Q: The target is a DUF4248 domain-containing protein from Porphyromonadaceae.

Target sequence: MRTMKTPTQASCEVPPLEFRAYAVKELATLYFPHCEPGYAGRCLRRLIRRDPELLRQLQERGYRTRAHYLPPVAVQVLLEHLGTPQDFYEILRKS

Starting nanobody, numbered sequentially: EVQLQASGGGLVQAGGSLRLSCAASRSSSTILAWGWYRQAPGKQRELVASIFIIEGANYPDSVKGRFAISRDNAENTVYLQMNSLKPEDTAVYYCNTRAGKNREFWGQGTQVTVSS

Here is the predicted structure of the unmutated complex.
Amino acid sequence: MRTMKTPTQASCEVPPLEFRAYAVKELATLYFPHCEPGYAGRCLRRLIRRDPELLRQLQERGYRTRAHYLPPVAVQVLLEHLGTPQDFYEILRKS
Amino acid sequence: EVQLQASGGGLVQAGGSLRLSCAASRSSSTILAWGWYRQAPGKQRELVASIFIIEGANYPDSVKGRFAISRDNAENTVYLQMNSLKPEDTAVYYCNTRAGKNREFWGQGTQVTVSS
């Protein structure tokens, strides 16, 4: 009798963000999943403002402070600085 | 890699104050959370203050109202203001960060001794 093993949660459970533009609110709800989207968007923008190096790198890739969307290359910068939404969420929970 | 340098400990009389500092080296990851922990001889390490990059501070009841964590983003430094110190606050105090990609870093401790 063959038994299929379920993949472990840590090894395969979270796919990477897609290489595409995201609405700021859309991306923010992934990082702040328990917040309503408007508040999540404000939290993400505040986070970006509080890290000057992150802000500078995002601006170099087409982010503008009041933009509604992040271009694909800016999403990759955010991923590099914050990690995946799952990694980030674990830090937020523990704080 | 984030390197943390804590300072500001010392000997103080009960009722007095101290301010601890913890400076972080630059990193390609965003520092998302700062924490201060303490450990007295024979006891487990305990959190005494934490702050998330976009949220307020958190404290256990044992220090609430007496300790205050604050952050200087331009200097990449976190502080712990400790007021109304008691002999039971005597411990080695450690700063800690959590950065993007769920990486955790610890500073070396600084001794705080509160005499009666």

A: All structures and binding outcomes here are computed, not measured.

Q: What happens with T30V+A33T+I53L?

A: In CDR1, T30 hydrogen-bonds to the target's D51 and H81 and touches L82, while A33 grazes I91 and S95. In CDR2, I53 rests against the target's L47 and R50. The variant is predicted to bind far worse, with no reliable placement. Valine lacks threonine's hydroxyl, which may matter, but the mutations cannot be separated.

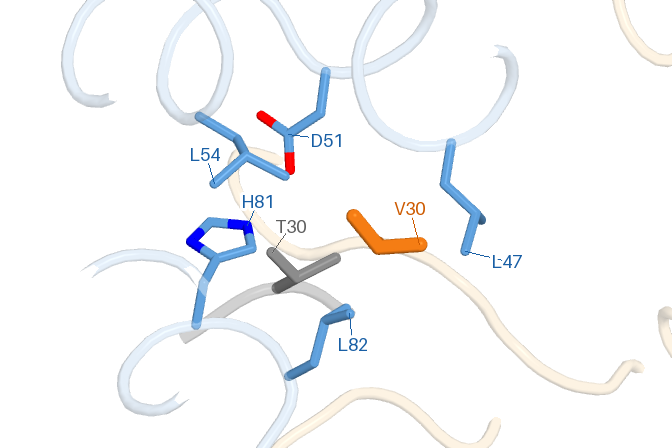
T30V near the target's D51, H81 and L82, with old side chains gray, new ones orange and target residues blue. Each close-up shows one of several predicted models, with close polar atoms joined by dashes; only those that persist from model to model count as bonds in the text.

Q: And S28G+E55G?

A: S28 in CDR1 makes a backbone hydrogen bond to the target's H81; E55 in CDR2 has no lasting contact. Predicted binding is better, so this becomes the template. The glycines only brush the target, and the binder's K101 loses its salt bridge to E80. Contacts don't explain the gain; added backbone freedom might.

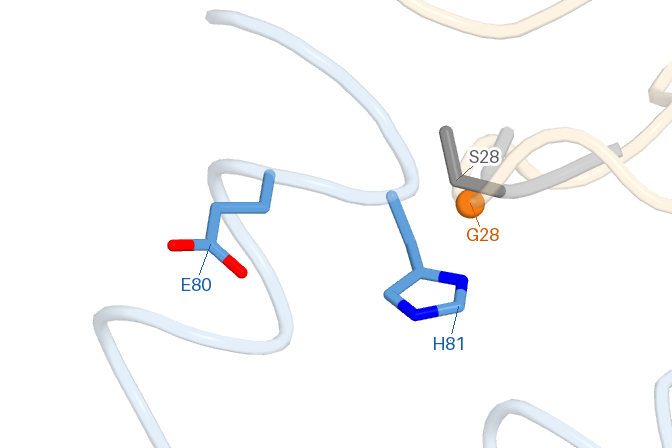
S28G beside the target's E80 and H81.

Q: What does K101G do?

A: This CDR3 lysine lies against the target's E80 and shares a backbone hydrogen bond with L82. The design is predicted to bind better, and the mutation stays. G101 skims the target's L82, G83 and D87, and the binder's N102 gains contact with I91. Perhaps glycine lets the loop settle closer.

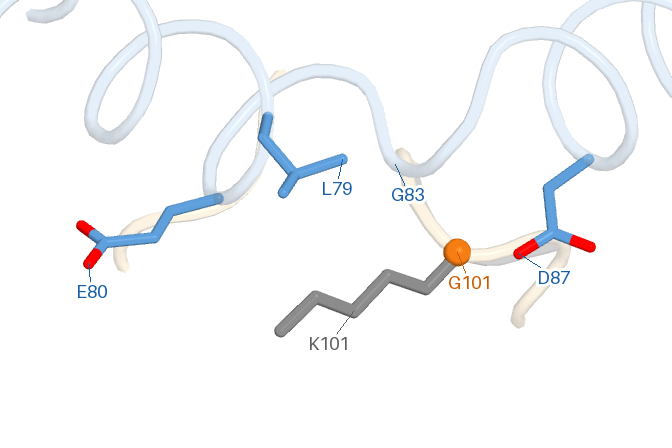
K101G near the target's E80, G83 and D87.

Q: How about I54V+G55I+N58T in CDR2?

A: I54 nestles among the target's F32, C43, R46 and L47; G55 grazes R50, and N58 grazes S95. Binding is predicted to be far worse, and no dependable complex emerges. Valine may underfill that largely hydrophobic pocket, though either companion could be responsible.

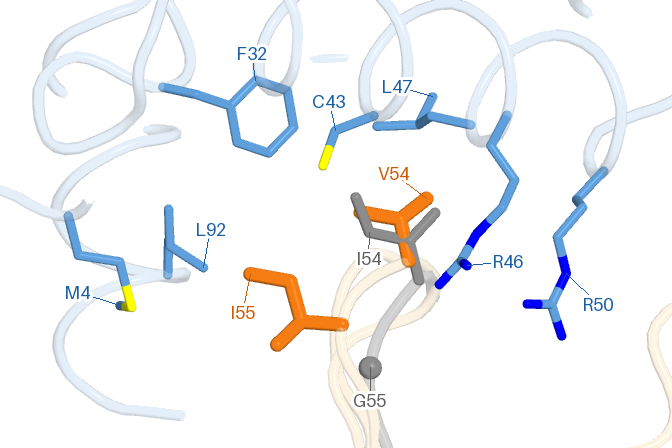
I54V+G55I with the target's F32, C43, R46, L47 and R50.

Q: What about I54P+G101S?

A: I54 fills that pocket, and G101 skims the target's L82, G83 and D87. This pair is predicted to bind far worse, without a trustworthy pose. Both mutations restrict the backbone, potentially distorting either loop.

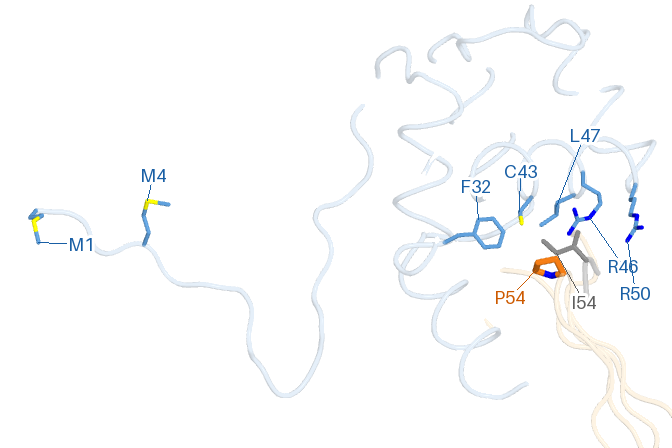
I54P among the target's F32, C43, R46 and L47.

Q: And G55W+G100M?

A: G55 lightly touches the target's R50, while G100 in CDR3 brushes H81, L82 and G83. The prediction is far worse binding, with no convincing placement. Large side chains may not fit where these glycines sit.

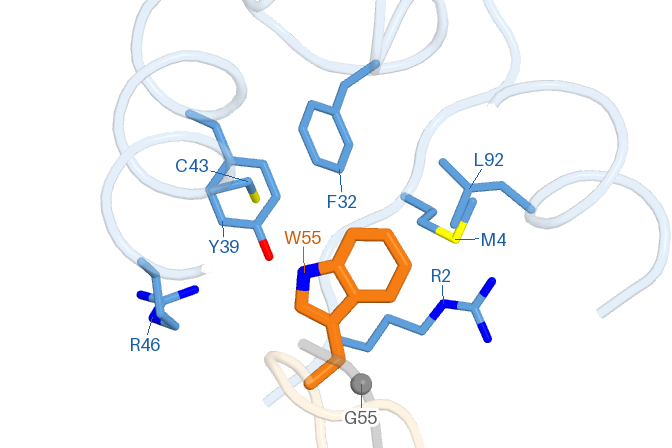
G55W near the target's F32, Y39, R46 and L92.

Q: How does G28S+N102V fare?

A: In the template, G28 makes a backbone hydrogen bond to the target's H81, and N102 contacts D87 and I91. The pair is predicted to bind worse. S28 merely grazes H81, and V102 keeps only D87. Either loss could account for it.

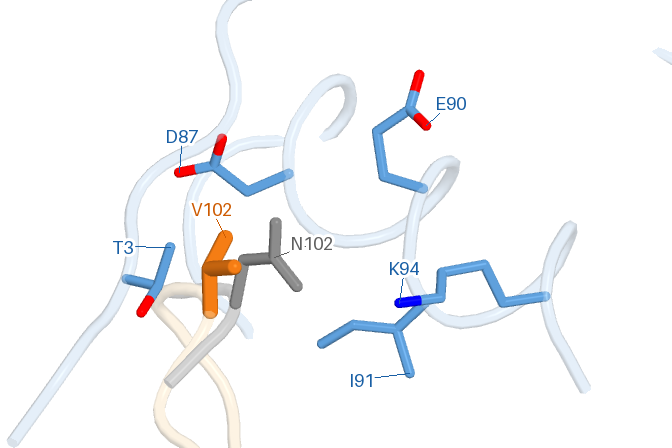
N102V near the target's D87, E90 and I91.

Q: What comes of I53L+G56V+G100F?

A: I53 touches the target's L47 and R50, its backbone hydrogen-bonding to R50. G56 has no regular partner, and G100 brushes the target's H81 to G83. Predicted binding is far worse, and the pose is unreliable. Altered branching at 53 or crowding at either glycine could be the cause.

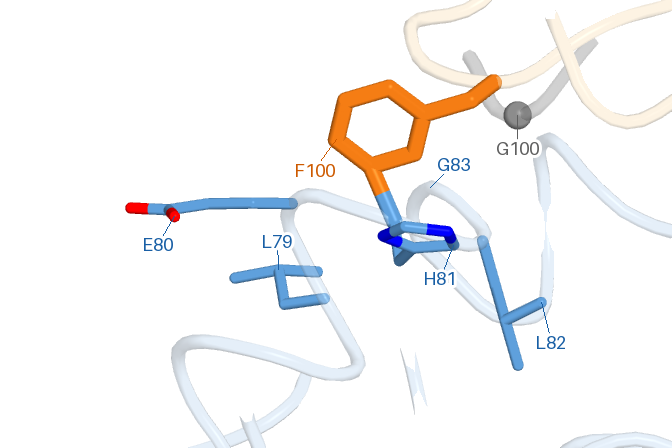
G100F beside the target's H81, L82 and G83.

Q: Consider T30K+R98V.

A: T30 hydrogen-bonds to the target's D51 and H81. R98 in CDR3 leans on the target's I91, close to the like-charged K94. The variant is predicted to bind far worse and finds no credible pose. Lysine may be too long for threonine's niche, outweighing any relief of repulsion at 98.

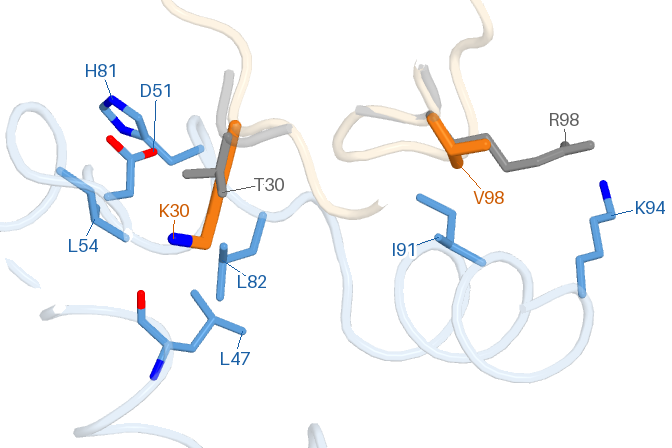
T30K+R98V laid onto the earlier design's pose, near the target's D51, H81, I91 and K94.

Q: What about G55N alone?

A: G55 just reaches the target's R50. Predicted binding is about the same, and the template stays. N55 grazes R50 and L92; the binder's F52 gains the target's I91, and N58 hydrogen-bonds to the backbone of S95. Asparagine may be tolerated because it can adopt glycine-like backbone angles.

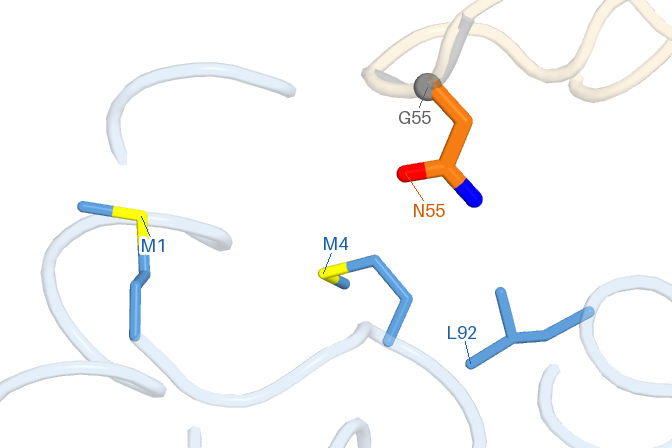
G55N near the target's M1, M4 and L92.

Q: And F52T+G56N?

A: F52 in CDR2 lies against the target's F88, L92 and S95, while G56 touches nothing consistently. The design is predicted to bind far worse. T52 retains only L92, N56 finds no partner, and the binder's I53 loses R50. Despite new contacts elsewhere, losing the ring's hydrophobic surface is the likely cost.

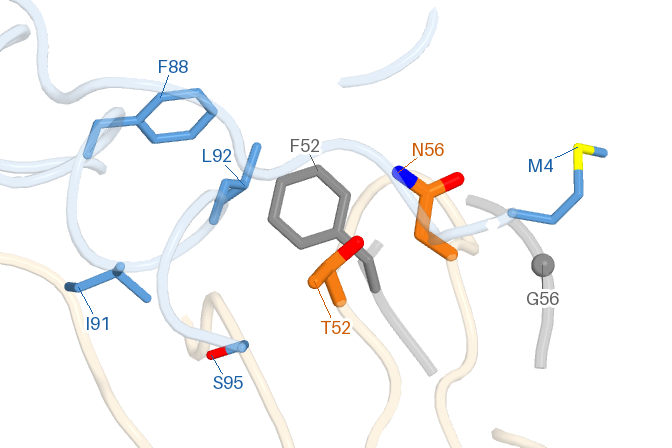
F52T+G56N near the target's F88, L92 and S95.

Q: What does L32M+I54L give?

A: The binder's L32 in CDR1 meets the target's F88 and I91, and I54 occupies the pocket by C43. Binding is predicted to be worse. M32 adds the target's L82 and the binder's L54 keeps the pocket contacts, but N102 loses the target's D87. These shifts don't clearly explain the decline.

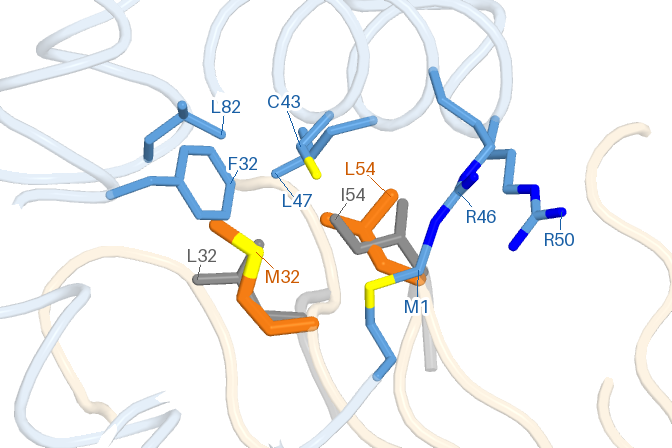
L32M+I54L with the target's F32, C43, L47 and L82.

Q: How about G55F+G56Y+G100V?

A: G55 grazes the target's R50, G100 brushes H81 to G83, and G56 is free. The trio is predicted to bind far worse. F55, Y56 and V100 reach the target's R46, L92 and L82, respectively, but the pose shifts and the binder's T30 loses D51. The added bulk probably displaces the nanobody from a better fit.

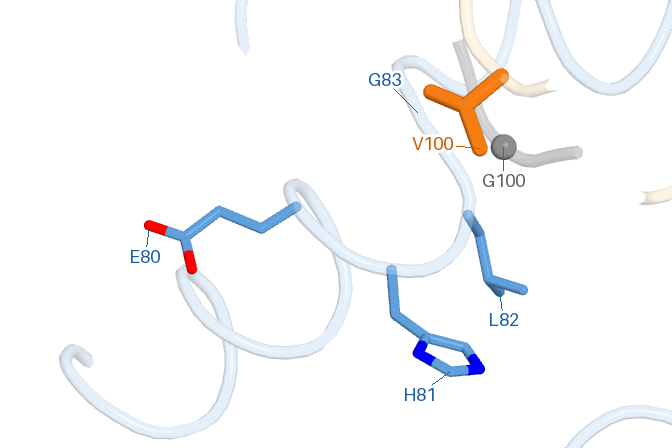
G100V beside the target's H81, L82 and G83.

Q: And S29P+G55S?

A: S29 in CDR1 skims the target's E80 and H81, and G55 skims R50. Far worse binding is predicted. Neither new residue holds a contact, and the binder's N102 loses the target's I91, though contacts form elsewhere. Backbone strain in either loop is a possible cause.

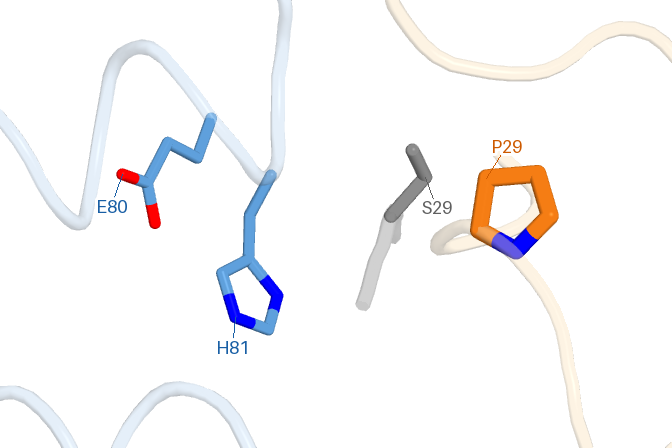
S29P near the target's E80 and H81.

Q: What does G101S do by itself?

A: G101 lightly contacts the target's L82, G83 and D87. This variant is predicted to bind far worse. Serine touches the same residues, so contacts offer no explanation. Since glycine also outperforms lysine, this position probably needs its flexibility or small size. G101S could thus explain the I54P+G101S result without any effect of proline.

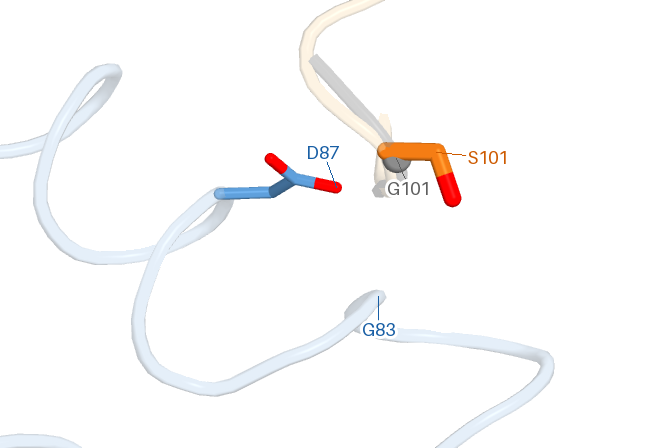
G101S beside the target's G83 and D87.

Q: What happens with A33L+I54L+G56N?

A: A33 grazes the target's I91 and S95, I54 fills the pocket, and G56 has no steady partner. The combination is predicted to bind better and becomes the template. L33 presses against the target's I91, K94 and S95. The binder's L54 keeps the pocket and adds a backbone hydrogen bond to R46, while N56 brushes S95. The binder's R98 gains contact with K94, and its framework R71 no longer lies near the like-charged R50. Both I54L and G56N appear in earlier setbacks, making A33L's added hydrophobic contact an attractive but unisolated explanation.

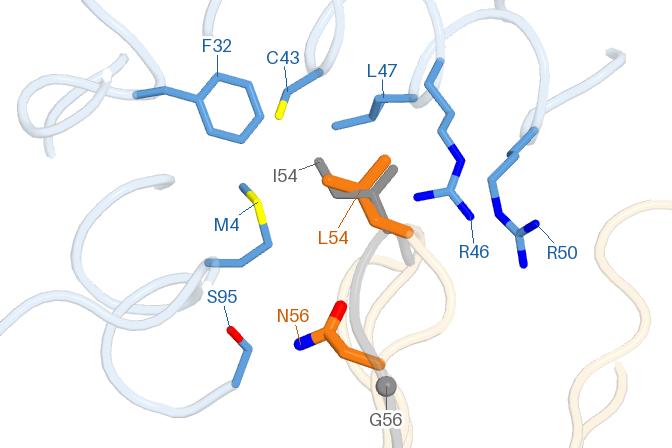
I54L+G56N with the target's F32, C43, R46, L47 and S95.

Q: And L54D?

A: The binder's L54 sits among the target's F32, C43, R46 and L47. Aspartate is predicted to bind worse. It abandons those contacts and touches only the target's M4, although the binder's N102 gains a hydrogen bond to E90. Burying a charge here is probably too costly, even with arginine nearby.

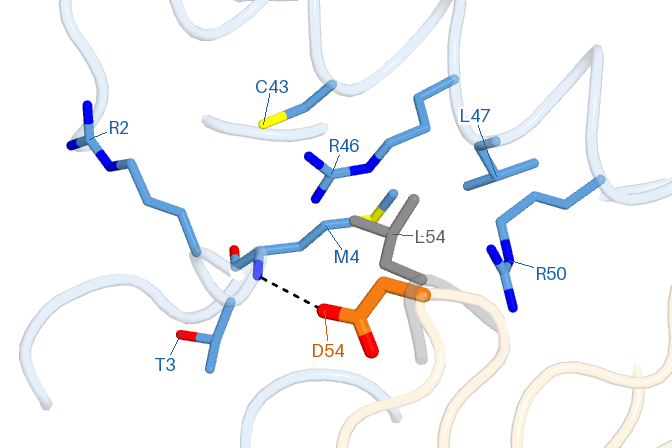
L54D near the target's M4, C43, R46 and L47.

Q: Which design is best overall?

A: The template from step 16, carrying S28G+A33L+I54L+E55G+G56N+K101G. It is predicted to bind far better than the start, with a confidently modelled interface.

Its sequence is: EVQLQASGGGLVQAGGSLRLSCAASRSGSTILLWGWYRQAPGKQRELVASIFILGNANYPDSVKGRFAISRDNAENTVYLQMNSLKPEDTAVYYCNTRAGGNREFWGQGTQVTVSS

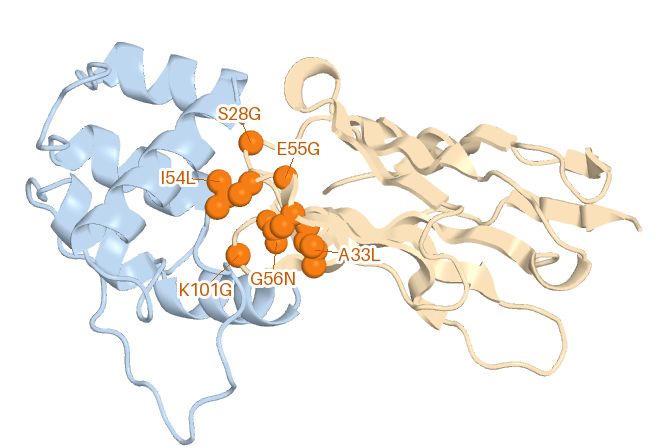
The final complex, with the target pale blue, the binder pale orange and side chains that differ from the start as orange spheres.

Q: What does this target want from a binder?

A: The predictions favor hydrophobic side chains against its helices. Isoleucine or leucine at binder position 54 fills the pocket formed by the target's F32, C43, R46 and L47, with the binder's I53 alongside. The binder's L32, L33 and aromatic F52 cover the target's F88, I91 and L92. Small, polar T30 supplies hydrogen bonds to the target's D51 and H81.

The binder's loops fare best with glycine at 101, and glycine or asparagine at 55. Avoid aspartate at 54 and serine or lysine at 101. Bulk at 55 or 100, shrinking F52 and replacing T30 also look unfavorable, though that evidence comes only from combined mutations.